Q: The target is the CoA binding domain-containing protein from Lipomyces.

Target sequence: MITVTHQSTCSEIQRRFCRSATDYPGFSFHFSITCLQYSKISIMSIEPLRQFFSARAYAVVGASPDPTKYGNKVLKWYIDHKLPATGINPREVVIYGVQSLPSVSALLNESGAEHISVSVITPPRVSKMLLKEINELGDKVKGVWFQPGSFDDATLDAARDGLNVIAGGRCVLVEGENGLRAVANL

Starting nanobody, numbered sequentially: QVQLQESGGGLVQSGGSLRLSCAASRNISRLQIMGWYRQAPGNQRELVASISNDGSTSYVDSVKGRFTISRDIAENTVYLQMNSLNPEDTAVYYCKGFSFTDGDMDSYWGKGTQVTVSS

Here is the predicted structure of the unmutated complex.
């Protein structure tokens, strides 16, 4: 047939070919190109969240004891989902029964966790300063999730190569459960 | 305060399509994230799709490839195009908006619209 130049119905192709590809990994080359194109879109959206939620401990930088503040709501989200999260706050405060710590490094040291993920709810200038600490921690940080309002281009430019950065106006209160389910299903 | 009003729900046969609309009482650019949620009887309300001001979207796995969220700033409206519907998509669909100002977050729910997919 003359005019078939591209299939745009990836979901139908995904059902037929991706199921076959997952059942027969050796057959996947030509088949995987089409499925991989759809999978790249899904992986590019979810893979940073999957890496983020693979951590054993979570730091909430900018956490507040004030329940009206965004940083309080973010910490509460982690606690409500039974994730081991600690507020990072230069003051010694208790938030939801958890003693805050002064830095991400302090949490990493005191928790004994091999890897940590960081949610950030600080003004862009403070977030940029935080990245100096995060960059030095290297691969111990599984991801840094800048919540809406916590970053600008200068902040994101300060992140080291290879750091898993989640930004772009993405919010853990909106997408966090979807990210958790993606990890649990793997 | 922002008011959100959904429309476009109804009864549709399996395999059919619907487009939901969520009209906002104020400029939706003030709502940096907009989302569609659904609640089936006996279940918790769950996120279906979201869109941020930079155009980033997210979908729950069960609707990927079938549903598309979009926004129209000029019409002050967020849409959910729902294709290839099946009975498991039957729920009340809610629009939710989020605004972020000076370290605060506010959110606003719509009143919901019923979607029923028959076999």
């Amino acid at each position: 047939m003359i005019t078939v130049t591209h299939q745009s119905t990836c979901s139908e192709i995904q059902r037929r070919f991706c199921r076959s590809a997952t059942d027969y990994p050796g057959f996947s080359f030509h088949f995987s190109i089409t499925c991989l194109q759809y999978s790249k879109i899904s992986i590019m959206s979810i893979e940073p969240l999957r890496q983020f939620f693979s951590a054993r401990a979570y730091a909430v930088v900018g956490a507040s004891p004030d329940p009206t503040k965004y940083g309080n709501k973010v910490l509460k989200w982690y606690i409500d989902h039974k994730l081991p999260a600690t507020g990072i706050n230069p003051r010694e405060v208790v938030i939801y029964g958890v003693q805050s710590l002064p830095s991400v490094s302090a949490l990493l040291n005191e928790s004994g966790a091999e890897h940590i993920s960081v949610s950030v709810i600080t003004p862009p200038r403070v977030s940029k300063m935080l990245l100096k600490e995060i960059n030095e921690l290297g691969d111990k940080v599984k991801g840094v999730w800048f919540q809406p309002g916590s970053f600008d281009d200068a902040t994101l430019d300060a992140a080291r190569d290879g750091l898993n950065v989640i930004a772009g106006g993405r919010c853990v209160l909106v997408e966090g459960e979807n990210g958790l389910r993606a990890v649990a299903n793997l | 305060q922002v008011q959100l009003q959904e429309s476009g729900g109804g009864l549709v046969q399996s395999g059919g399509s619907l487009r939901l609309s969520c009209a906002a009482s104020r400029n939706i650019s003030r709502l940096q994230i907009m989302g569609w949620y659904r609640q089936a009887p006996g279940n918790q309300r769950e996120l279906v799709a979201s869109i941020s001001n930079d155009g980033s979207t997210s979908y729950v796995d069960s609707v990927k490839g079938r549903f598309t969220i979009s926004r129209d700033i000029a019409e002050n409206t967020v849409y959910l195009q729902m294709n290839s519907l099946n009975p498991e998509d039957t729920a009340v669909y809610y629009c939710k908006g989020f605004s972020f100002t000076d370290g605060d977050m506010d959110s606003y729910w719509g009143k919901g619209t019923q979607v029923t997919v028959s076999s």

A: Every structure and outcome here is a computational prediction, and none is an assay result.

Q: The first round makes Y59N and M105W in the nanobody. Y59 grazes the target's N178, while M105 packs against its Y70 and L173 and hydrogen-bonds through the backbone to K73. What happens?

A: The variant is far less likely to bind, by the model, and has no reliable pose. Tryptophan may be too bulky here, though either substitution could be responsible.

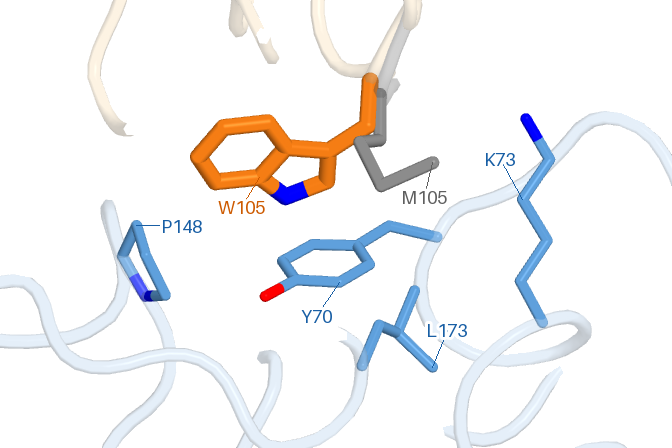
M105W, laid onto the earlier pose near Y70, K73 and L173, with the old side chain gray, the new one orange and target residues blue. Throughout, dashed lines are the polar contacts of just the one model drawn; the discussion ignores those that don't recur across predictions.

Q: What about S50W and S52N in CDR2? S50 brushes the target's V174, and S52 hydrogen-bonds to its G168 backbone.

A: Computed binding goes down. The pose shifts, with W50 against the target's V174 and E175, and N52 against R170 without the hydrogen bond. The larger side chains may push the loop out of place.

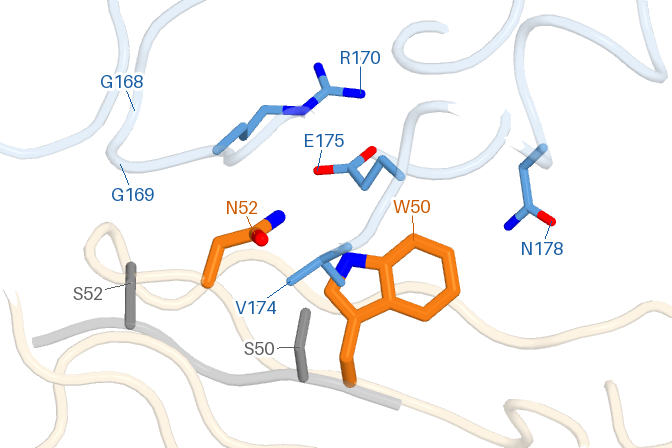
S50W and S52N beside the target's G168, R170, V174 and E175.

Q: Next, S52T replaces that same hydrogen-bonding serine, and T101K changes a CDR3 residue with no steady contact.

A: The pair is predicted to improve binding greatly, and becomes the parent sequence. In a shifted pose, T52 only skims the target's G168, G169 and R170, and K101 has no lasting partner. These contacts do not explain the gain.

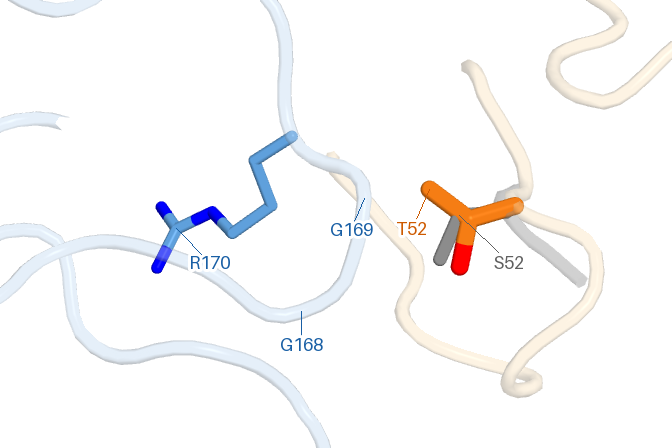
S52T beside the target's G168, G169 and R170.

Q: How do Y59N and F98W fare? Y59 grazes the target's N178, and F98 in CDR3 rests on its V174.

A: They rank worse. Both keep their partners, but the pose moves, perhaps to accommodate the larger ring.

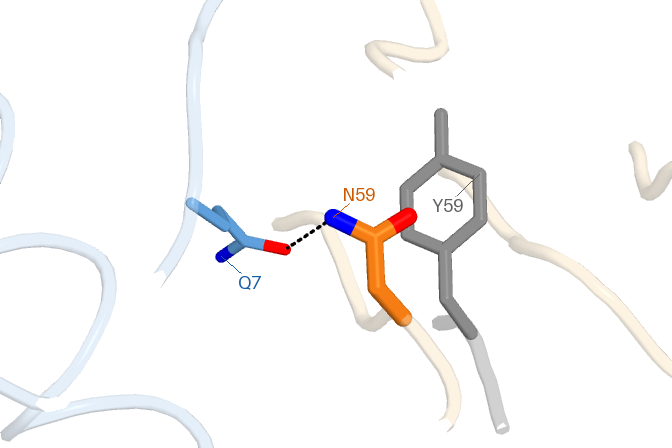
Y59N, drawn with the target's Q7.

Q: S58R and D104F follow. S58 lies against the target's E175, and D104 forms a salt bridge with its K69.

A: Computed binding hardly changes, so the parent sequence stays. In a shifted pose, R58 bridges to the target's E175 but presses against the like-charged R170. F104 trades the salt bridge for packing on T68 and K69. Gains and losses may cancel.

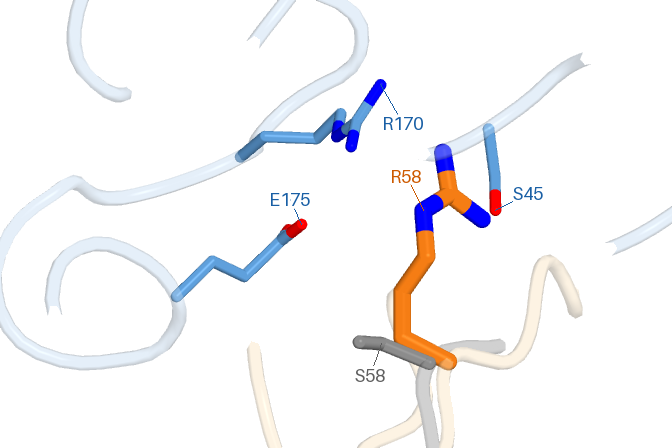
S58R near the target's R170 and E175, with the old binder laid onto the new pose.

Q: And I33P with Y59E? I33, in CDR1, packs against the target's C171 and V174, while Y59 brushes N178.

A: These are predicted to impair binding. P33 keeps both partners, but E59 has none. As the pose shifts, the nanobody's Q32 reaches the target's G169, while S58 loses E175 and F100 loses C171. Proline may distort the loop, though its effect is not isolated.

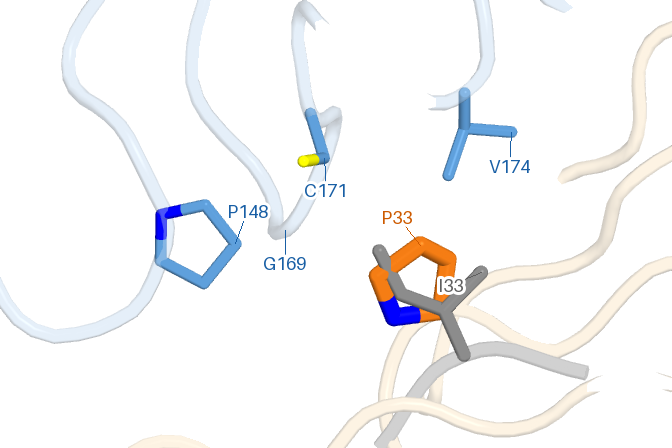
I33P beside the target's C171 and V174.

Q: Now I33V shortens that isoleucine, and F100Y alters a CDR3 ring lying against the target's Y70, P148 and C171.

A: The variant ranks far worse, with no dependable pose. Removing a carbon and adding a hydroxyl could both weaken a snug, largely nonpolar contact.

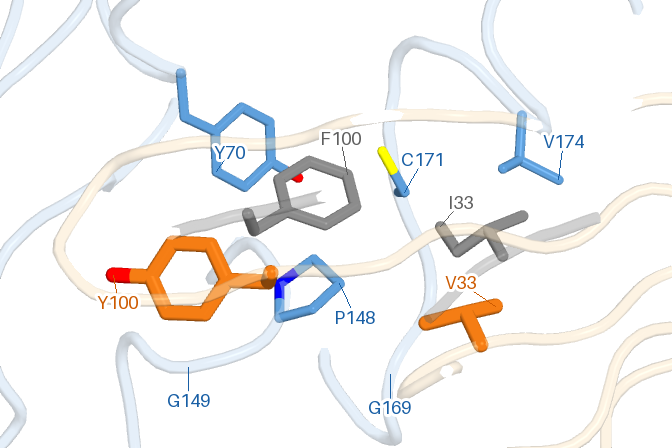
I33V and F100Y near the target's Y70, P148, C171 and V174.

Q: What do G103M and D104N do? G103 shares a backbone hydrogen bond with the target's Y70, and D104 pairs with its K69.

A: Together they are predicted to stabilize the complex, and both join the parent sequence. M103 keeps the backbone bond and adds packing on the target's I121, T122 and P123, while N104 only grazes T68, K69 and Y70. The added packing may help, but the credit cannot be divided.

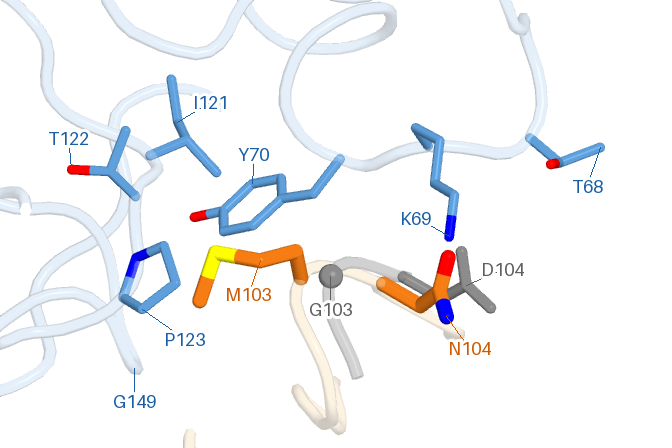
G103M and D104N near the target's K69, Y70, I121, T122 and P123.

Q: S50W comes with S58K in this round. S50 brushes the target's V174 and E175, and S58 sits against E175.

A: Computed binding drops sharply. W50 packs on both residues, and K58 approaches the target's positive R170. The pose moves, separating the nanobody's I33 from C171 and M105 from L173, and breaking Y59's backbone bond to N178. Both W50 variants shift and lose ground, which suggests crowding.

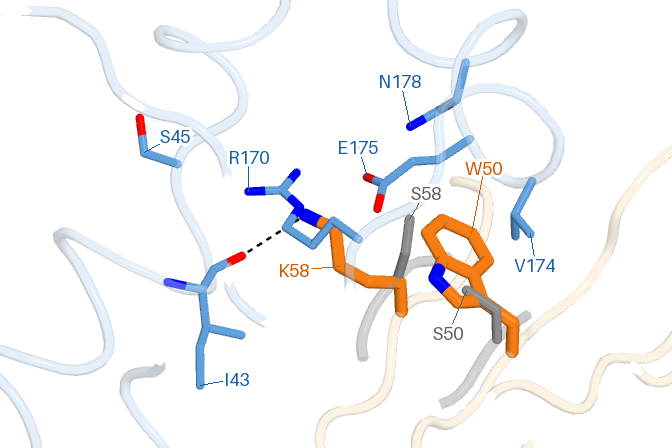
S50W and S58K near the target's R170, V174 and E175.

Q: How about G55A and F100I? G55 has no steady partner, and F100 contacts the target's Y70, P148 and C171.

A: They rank about level with the parent sequence, which stands. A55 stays free, and I100 keeps the target's Y70 and P148 but loses C171. A nonpolar side chain apparently suffices without a ring.

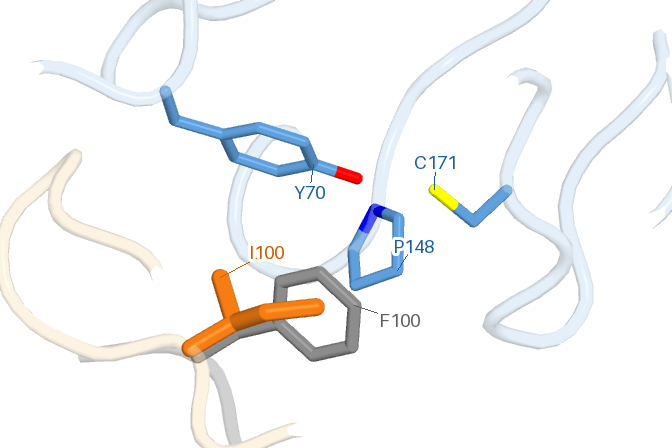
F100I beside the target's Y70, P148 and C171.

Q: Then G55T changes the same free glycine, and M103R replaces the methionine on the target's I121, T122 and P123.

A: Predicted binding is essentially unchanged, and neither is kept. T55 finds no partner. R103 preserves the packing and the Y70 bond, probably helped by its long stem, and hydrogen-bonds to the target's G149 backbone. The nanobody's Y59 also reaches I43.

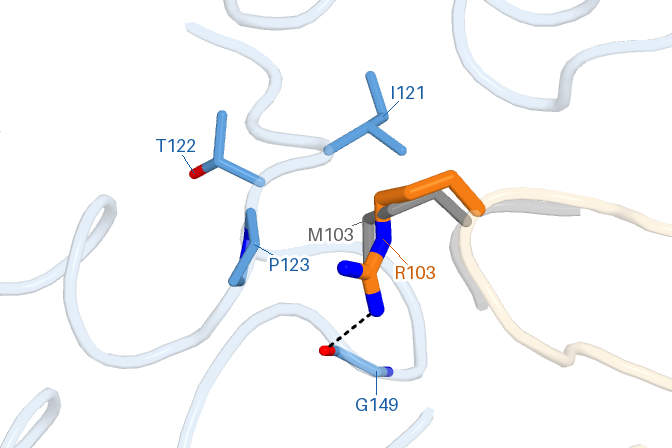
M103R beside the target's I121, T122, P123 and G149.

Q: What of S58P and N104S? S58 rests on the target's E175, and N104 skims its T68, K69 and Y70.

A: Computed binding holds level, so the parent sequence remains. P58 packs on the target's M44 and E175, and S104 still only skims. The nanobody's L47, D54 and S56 gain contacts with E175, G169 and R170 respectively, while Y59 and M105 lose their backbone bonds, perhaps an even trade.

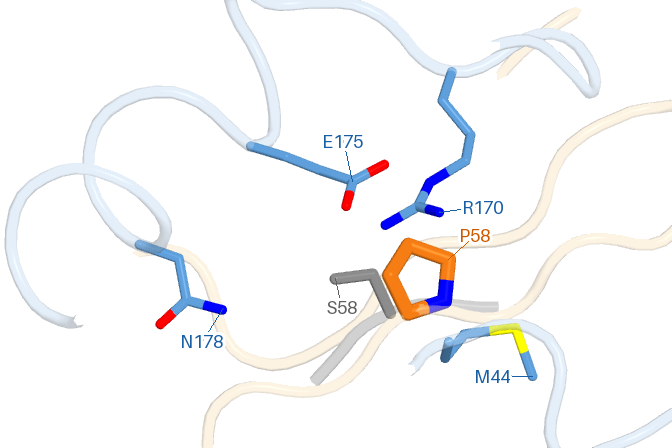
S58P near the target's M44 and E175.

Q: F98Y and F100Y each add a hydroxyl. F98 covers the target's V174, and F100 its Y70, P148 and C171.

A: This variant is less likely to bind, by the model. The partners are unchanged, so the cost may come from burying hydroxyls without new hydrogen bonds. Both Y100 variants rank worse, though each carries another substitution.

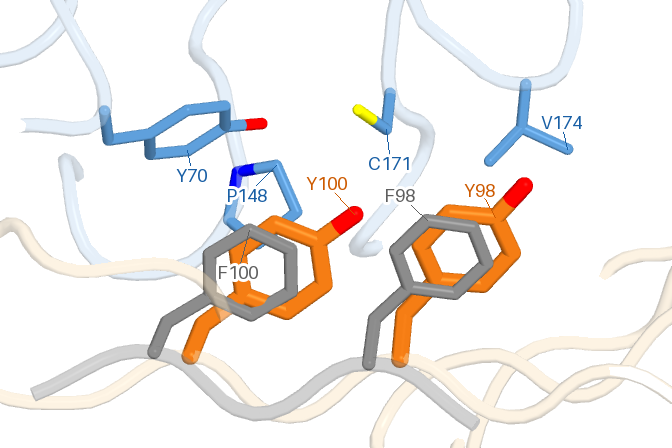
F98Y and F100Y against the target's Y70, P148, C171 and V174.

Q: And S58E with N104T? S58 contacts the target's E175, and N104 lightly touches its T68, K69 and Y70.

A: The pair is predicted to destabilize the complex. E58 hydrogen-bonds to the target's S45 and bridges to R170, but presses against the negative E175. T104 changes little. With opposite charges side by side, any charge at 58 probably meets some repulsion.

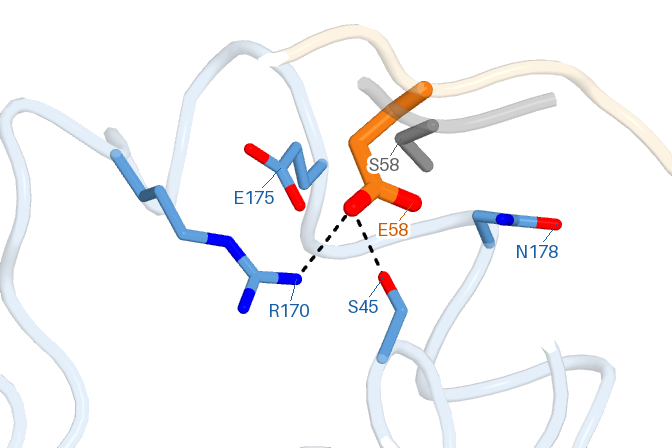
S58E among the target's S45, R170 and E175.

Q: Next come D54V and N104E. D54 grazes the target's G168, and N104 its T68, K69 and Y70.

A: The ranking barely moves, and neither carries forward. V54 packs on the target's G168, E104 restores the K69 salt bridge, and M103 reaches G149. That bridge seems to be worth little, perhaps because water competes for it.

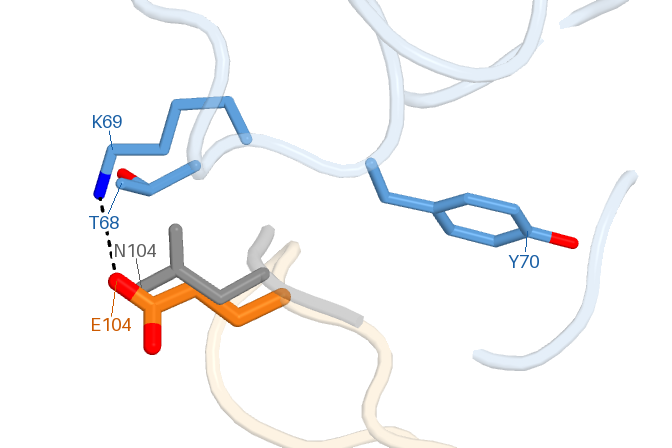
N104E beside the target's T68, K69 and Y70.

Q: What about D54G and M103G? D54 brushes the target's G168, while M103 bonds to Y70 and packs on I121, T122 and P123.

A: Computed binding stays about the same, leaving the parent sequence in place. G54 has no steady contact, and G103 keeps only the backbone bond. The nanobody's S58 and N104 gain hydrogen bonds to the target's N178 and K69. These may compensate, but the result casts doubt on methionine's packing as the source of the earlier gain.

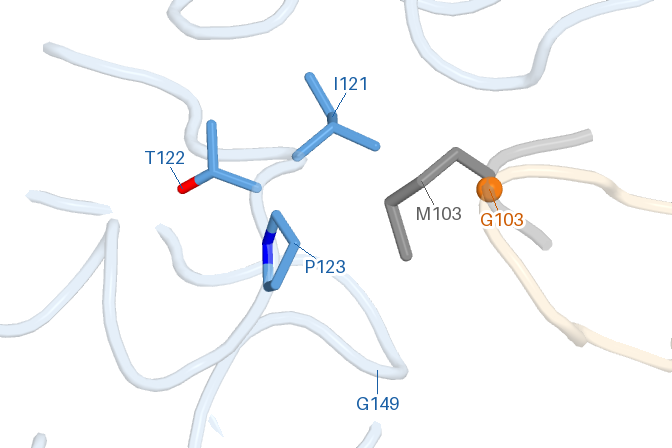
M103G near the target's I121, T122 and P123.

Q: How do S56Y and T57L in CDR2 fare? S56 grazes the target's R170, and T57 its S45.

A: They are predicted to improve binding, and both are kept. Y56 packs against the target's R170 and hydrogen-bonds to it, L57 has no steady contact, and D54 gains a bond to the G169 backbone. An aromatic ring suits arginine's flat, charged end, so tyrosine is the likelier contributor, though it is not tested alone.

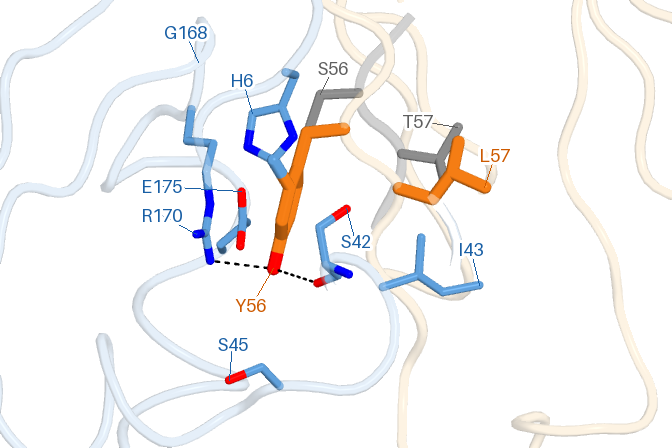
S56Y and T57L near the target's S45 and R170.

Q: Which design is best overall?

A: That one, which carries S52T, S56Y, T57L, T101K, G103M and D104N. It ranks far better than the start, with a confidently predicted interface.

Final sequence: QVQLQESGGGLVQSGGSLRLSCAASRNISRLQIMGWYRQAPGNQRELVASITNDGYLSYVDSVKGRFTISRDIAENTVYLQMNSLNPEDTAVYYCKGFSFKDMNMDSYWGKGTQVTVSS

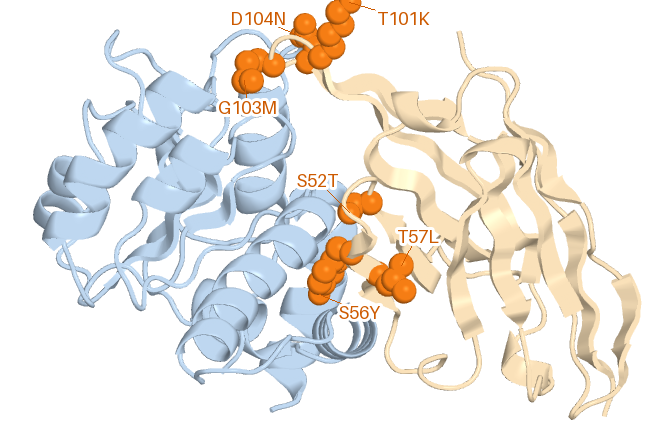
The final complex, with the target pale blue, the binder pale orange and the substituted side chains as orange spheres.

Q: What does this target want from a binder?

A: The predictions favor nonpolar side chains around the target's V174, from the nanobody's I33, L47 and F98, and around its Y70, P148 and L173, from F100 and M105. Isoleucine also appears acceptable at 100. Position 103 holds a backbone bond to the target's Y70 with glycine, methionine or arginine, and 104 seems not to need a charge.

In CDR2, they favor threonine at 52, which bonds to the target's G168 backbone in the final model, and tyrosine at 56 against R170. A small, neutral residue suffices at 58, where charges bring no predicted gain.

They lean against tryptophan at 50, 98 or 105, tyrosine at 98 or 100, and replacing I33 or Y59. All of these were tried in pairs, so each warning is tentative.